# SicP chaperone (Vibrio): nanobody edits

Target, the chaperone SicP: MNHELLLNRLGEKLGLPLVFDQSNQCMLLLDEHLMVSIAPNDQDWMLRCMLTTVEPEIEGKTFKRALQLNHALNELGIGHIFYEESTRALIYQVRIHSPQNGDEIFEQLTEVVSQYEQLYTDFHQNNLSNEHVTSLGGVHYAD
Starting nanobody, the first reference: EVQLVESGGGVVQPGGSLRLSCVASRIISNFKAMAWYRQTPGNQRDWLATIISSRIIFYADSVKGRFTVSRDNAKNTVYLQMNSLRPEDTALYYCRDIKNNYWGQGTLVTVSS

Every structure here is computed, and what is given for each mutant is a predicted shift in binding that no experiment has measured.

## Ser29Met/Phe31Ile/Arg55Leu

This mutant is predicted to diminish binding severely, so the starting design stays the reference. In the reference, Arg55 in CDR2 packs against the target's Asp31 and forms a salt bridge with it, while Ser29 and Phe31 in CDR1 have no steady contact. The mutant has no reliable modelled interface to compare. Leucine cannot pair with an acid, which may contribute, but the three edits are not separated.

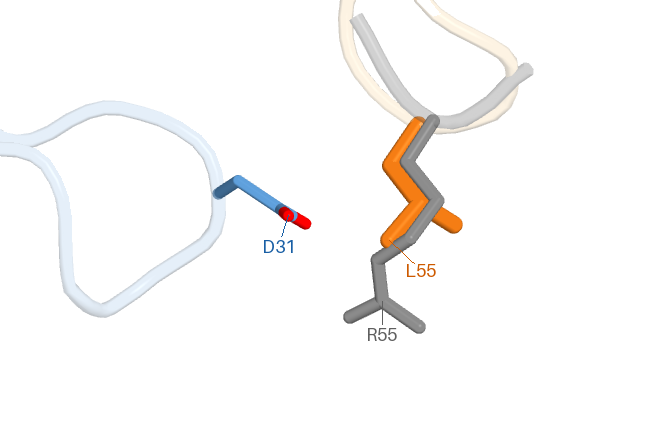
Arg55Leu near the target's Asp31, with the old side chain in gray, the new one in orange and the target in blue. In every panel, a dashed line is a polar contact in that particular model; the discussion ignores those that don't recur across predictions.

## Ala33Pro

Predicted affinity rises with this single CDR1 edit, and Pro33 is carried forward. Ala33 only grazes the target's Thr110; Pro33 packs against both Thr110 and Ser114, two residues on a helix. The likely reason is size: proline fills more space than alanine.

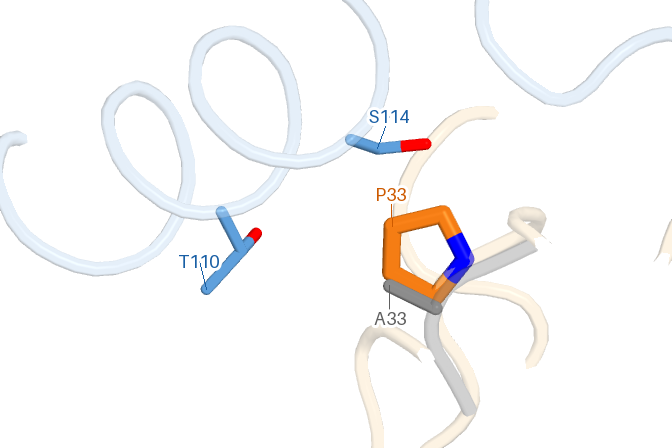
Ala33Pro beside the target's Thr110 and Ser114.

## Phe31Ile/Arg55Thr/Phe58Ile/Ile98Lys

The mutant underperforms the reference in silico by a wide margin, and none of its edits is kept. With Pro33 in place, Phe31 packs on the target's Glu117 and Gln118, and its backbone hydrogen-bonds to Ser114. Arg55 pairs with Asp31, Phe58 in CDR2 packs on Leu14 and Phe106, and Ile98 in CDR3 lies against Glu107. No dependable interface is modelled for the mutant. Losing two aromatic rings and a charge partner for Asp31 is a plausible cause, though the shares are unknown.

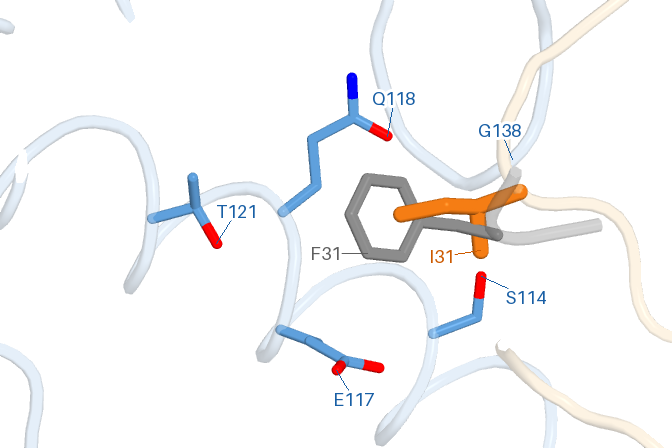
Phe31Ile laid onto the earlier design's pose, with the target's Ser114, Glu117, Gln118, Thr121 and Gly138.

## Phe58Tyr

This lone edit is predicted to diminish binding heavily; Phe58 stays. The phenylalanine packs on the target's Leu14 and Phe106, both nonpolar. Tyrosine keeps the ring but adds a hydroxyl, and no trustworthy interface is predicted with it. The extra polar group probably suits this greasy patch poorly.

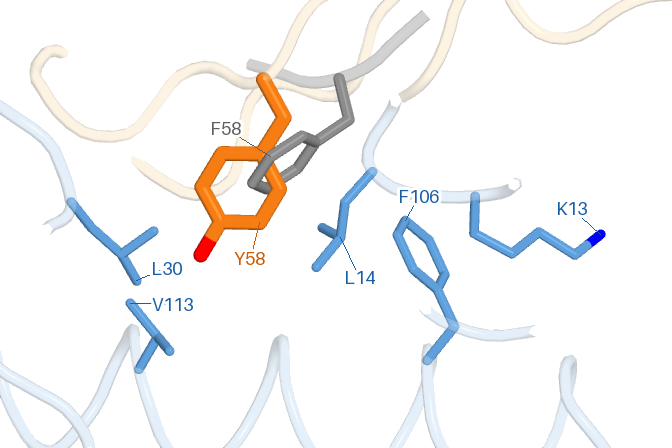
Phe58Tyr among the target's Lys13, Leu14, Leu30, Phe106 and Val113.

## Phe31Ile

Tested by itself, this edit lowers predicted affinity, and the reference is unchanged. Phe31 packs on the target's Glu117 and Gln118 and has a backbone hydrogen bond to Ser114. Ile31 holds none of these steadily. Isoleucine has no aromatic ring, which may be why it fails to keep this part of CDR1 in place.

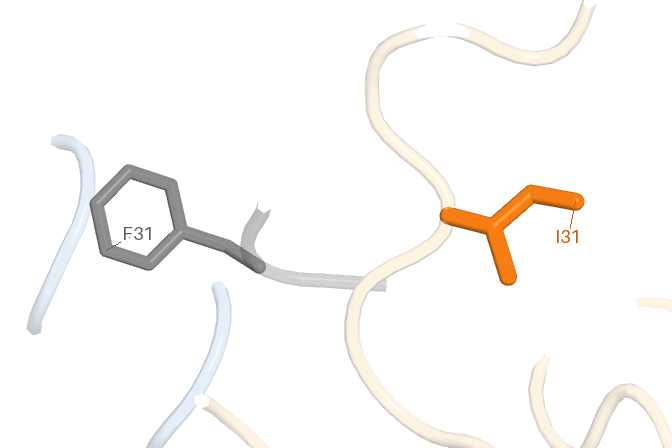
Phe31Ile, with the old binder laid onto the new pose; no target residue is close enough to be drawn.

## Ile27Leu/Ser29Asn/Ser53Ala

The mutant underperforms in silico, and all three edits are dropped. In the reference, Ile27 packs on the target's Ala142, the Ser29 side chain hydrogen-bonds to the backbone of Gly138, and Ser53 in CDR2 hydrogen-bonds to Glu117. Leu27 and Asn29 have no steady contact, and Ala53 just brushes Glu117. Alanine has no polar side-chain group to replace serine's hydrogen bond, a probable part of the loss.

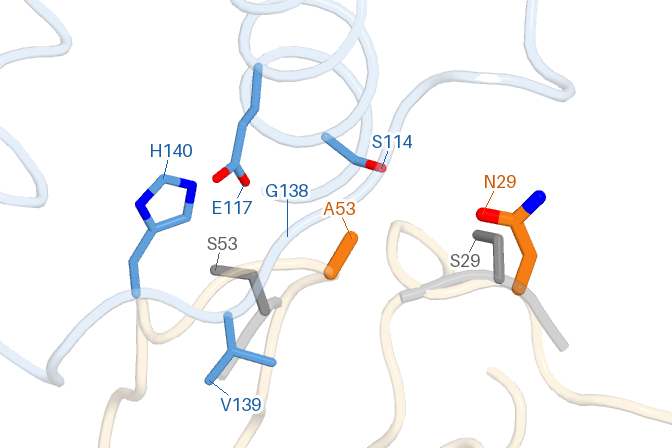
Ser29Asn and Ser53Ala, with the target's Ser114, Glu117, Gly138, Val139 and His140.

## Ser29Val/Lys32Arg/Ile52Val/Asn100Arg

This mutant is predicted to boost binding strongly, and all four edits join the reference. Lys32 merely grazes the target's Ser114, whereas the Arg32 side chain hydrogen-bonds to the backbone of Gly137 and Gly138. Val29 gives up serine's bond to Gly138. Val52 still packs on Thr110, Val113 and Ser114, as isoleucine did, and Arg100 in CDR3 comes near Val139 and Asp143. Elsewhere, Pro33 now reaches Glu111 and Thr50 reaches Thr110. Arginine's larger polar group may explain the new bonds at position 32, but the gain belongs to the set.

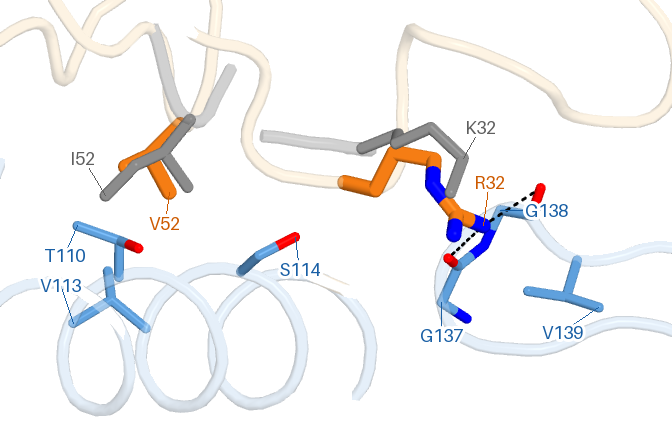
Ile52Val and Lys32Arg, with the target's Thr110, Val113, Ser114, Gly137, Gly138 and Val139.

## Arg32Asn/Pro33Ala/Val52Ile/Arg55His

Predicted affinity falls steeply, and the reference keeps its residues. Asn32 loses the bonds to Gly137 and Gly138, and Ala33 slips back to grazing Thr110. His55 still packs on the target's Asp31 but without the salt bridge. Ile52 holds the same contacts as Val52, so that edit offers no visible explanation. The shorter side chains at 32 and 33 probably reach less of the target.

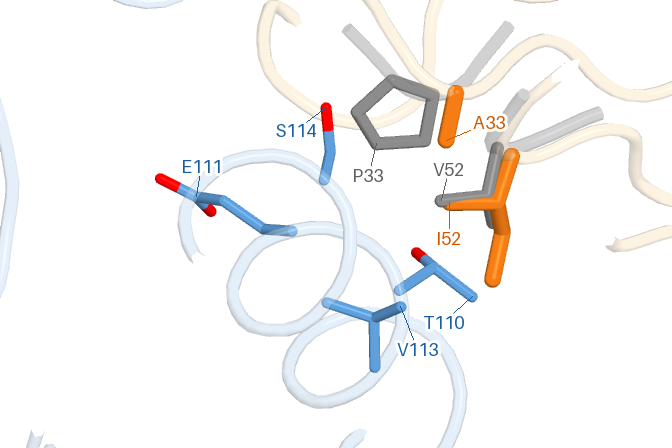
Val52Ile and Pro33Ala, with the target's Thr110, Glu111, Val113 and Ser114.

## Phe31Ile/Phe58Ile/Arg100Ser

Far weaker binding is predicted for this mutant, and nothing is carried forward. The reference's Phe31 packs on the target's Gln118, with backbone hydrogen bonds to Ser114 and Gln118; Phe58 packs on Leu14, Phe106 and Thr110; Arg100 lies close to Val139 and Asp143. The mutant's interface cannot be modelled with confidence. The loss of two aromatic rings is a likely factor, with Arg100Ser's part unresolved.

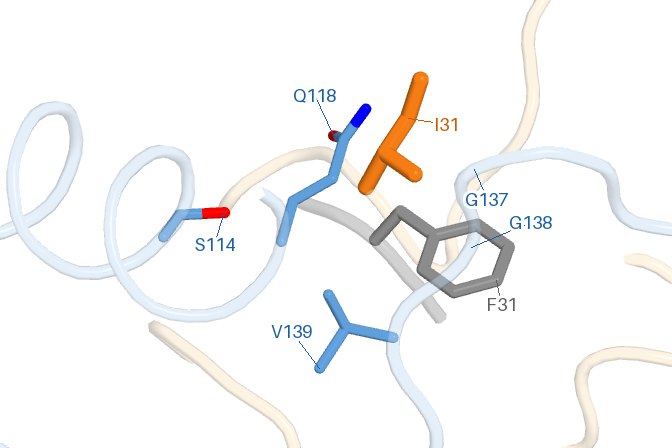
Phe31Ile, with the target's Ser114, Gln118, Gly137, Gly138 and Val139.

## Ile28Leu/Arg32Lys/Thr50Ile

In silico, the mutant falls far short of the reference, which stands. Ile28 shares a backbone-to-backbone hydrogen bond with the target's Gly138 and packs on His140; Leu28 only skims Gly138. Lys32 loses arginine's bonds to Gly137 and Gly138. Ile50 keeps its contacts with Phe106 and Thr110, and Lys99 gains one with Glu111. Since lysine is also positive, charge alone seems not to replace arginine's contacts at 32.

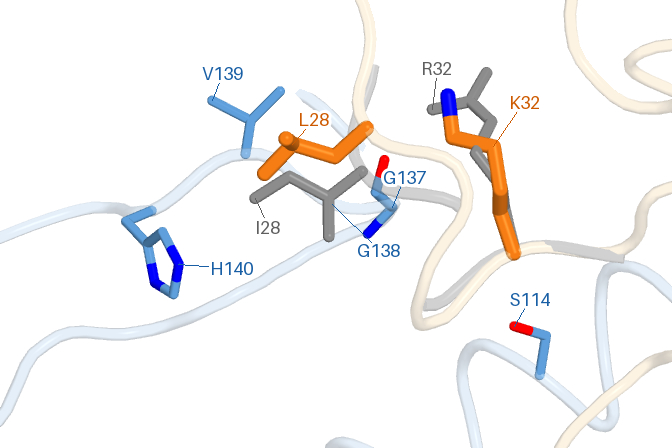
Arg32Lys and Ile28Leu, with the target's Ser114, Gly137, Gly138, Val139 and His140.

## Arg32Tyr/Pro33Leu/Ser53Arg

The mutant is predicted to diminish binding drastically, so the reference remains. It replaces Arg32, bonded to Gly137 and Gly138; Pro33, packed on Thr110, Glu111 and Ser114; and Ser53, hydrogen-bonded to the target's Glu117. No reliable contacts are available for the new residues. Bulk at 33 and 53 may be hard to fit, even though Arg53 could in principle attract Glu117.

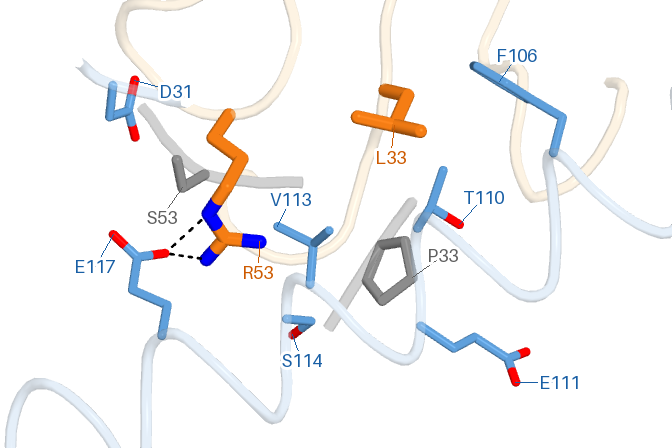
Ser53Arg and Pro33Leu, with the target's Asp31, Phe106, Thr110, Glu111, Val113, Ser114 and Glu117.

## Phe31Tyr

Predicted affinity is essentially unchanged, and Phe31 stays in the reference. Tyr31 still packs on the target's Gln118, but the backbone hydrogen bonds to Ser114 and Gln118 are no longer seen. The contacts do not show what offsets that loss; the retained aromatic ring may help.

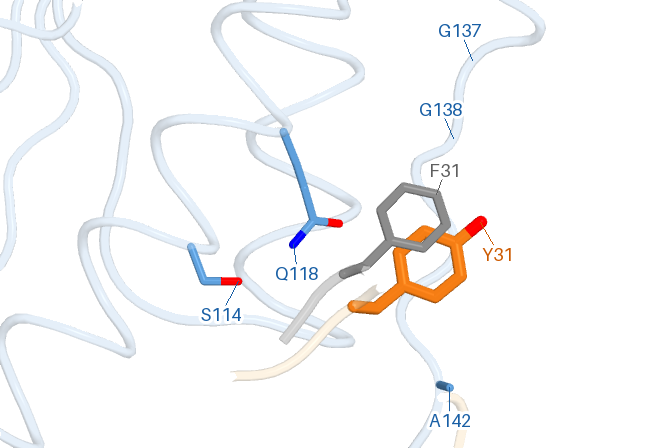
Phe31Tyr, with the target's Ser114, Gln118, Gly137, Gly138 and Ala142.

## Phe31Leu/Arg32Tyr/Thr50Ser

This mutant underperforms by a large margin in silico, leaving the reference as it was. The whole binder shifts on the target. Leu31 has no steady contact, Tyr32 only grazes Ser114, and Ser50 keeps Phe106 but loses Thr110. Without an aromatic ring at 31 or arginine at 32, CDR1 is probably less well anchored, though the edits cannot be ranked.

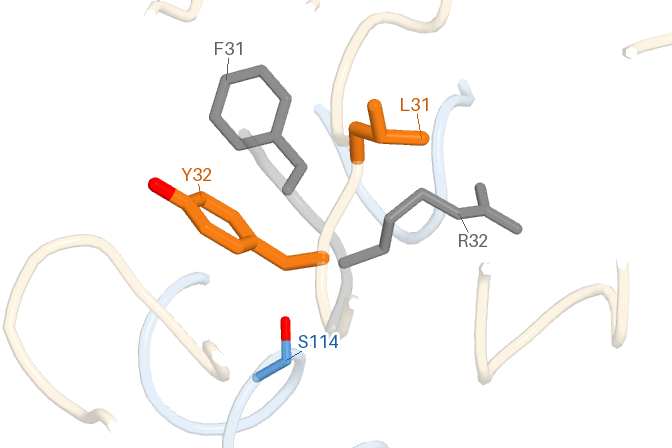
Phe31Leu and Arg32Tyr, with the old binder laid onto the new pose and the target's Ser114.

## Asn30Arg/Phe31Tyr/Ile57Lys

The mutant outperforms the reference in silico, and its three edits are carried forward. Tyr31 keeps the backbone hydrogen bonds to Ser114 and Gln118, packs on Gln118, and adds contact with the target's His140. Arg30 and Lys57 touch nothing steadily. Because Phe31Tyr alone is neutral, the gain seems to need at least one partner edit, but the contacts do not show how.

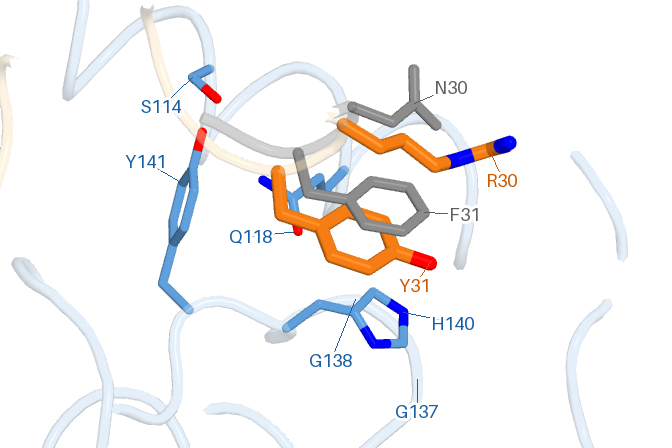
Phe31Tyr and Asn30Arg, with the target's Ser114, Gln118, Gly137, Gly138, His140 and Tyr141.

## Tyr31His

Predicted affinity drops with this single edit, so Tyr31 stays. His31 keeps the backbone hydrogen bond to Ser114 and the packing on Gln118, but loses the backbone bond to Gln118 and the contact with the target's His140. Phe58 also loses Thr110. Histidine's smaller ring may reach less far.

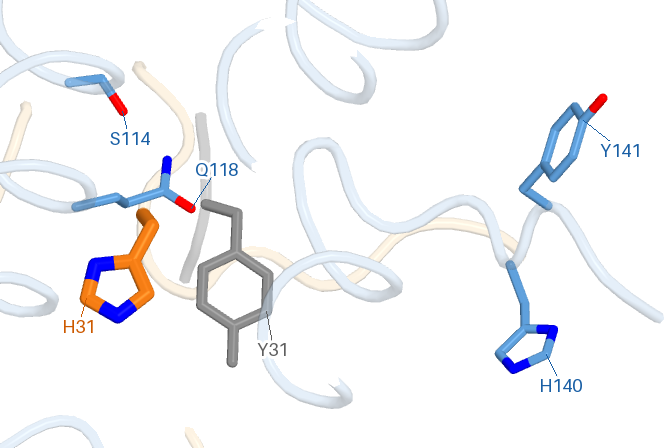
Tyr31His, with the target's Ser114, Gln118, His140 and Tyr141.

## The best design

The best design overall is the Asn30Arg/Phe31Tyr/Ile57Lys mutant, which also carries Ala33Pro and Ser29Val/Lys32Arg/Ile52Val/Asn100Arg. Its predicted binding is far stronger than the starting nanobody's.

Final nanobody: EVQLVESGGGVVQPGGSLRLSCVASRIIVRYRPMAWYRQTPGNQRDWLATIVSSRIKFYADSVKGRFTVSRDNAKNTVYLQMNSLRPEDTALYYCRDIKRNYWGQGTLVTVSS

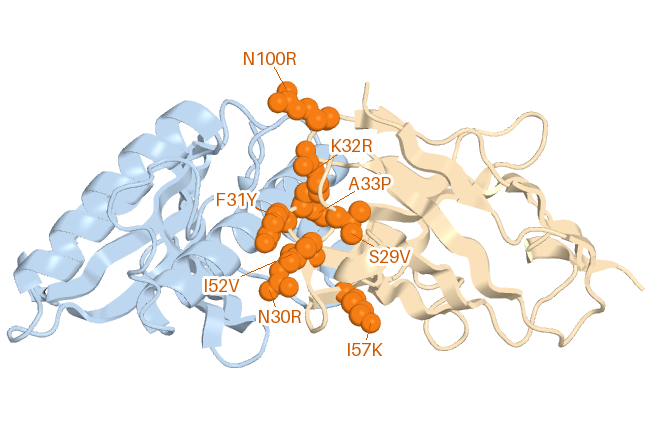
The whole final complex, with the target in pale blue, the binder in pale orange and the side chains that differ from the start as orange spheres.

## What SicP wants from a binder

The predictions favor phenylalanine at 58, against the target's Leu14 and Phe106; even tyrosine costs heavily there. Position 31 favors a large aromatic, phenylalanine or tyrosine, near Gln118, while isoleucine and histidine each weaken predicted binding on their own. Proline at 33 beats alanine beside Thr110 and Ser114.

Other lessons are less certain because edits came together. Arginine at 55 suits Asp31, and every mutant that replaces it does badly. Arginine at 32 bonds to Gly137 and Gly138 in one reference and pairs with Asp143 in the final model, where Arg100 does too; asparagine, lysine and tyrosine at 32 all appear in losing sets. Small, polar Ser53 suits Glu117, and neither alanine nor arginine appears there in a winning set. Position 52 accepts valine or isoleucine with the same contacts. Trp47, on Lys13 and Phe106, and Arg96, paired with Glu107, belong to the modelled interface but are never varied.

The things to avoid, then, are polar additions at 58, non-aromatic side chains at 31 and, more tentatively, loss of the arginines at 32 and 55.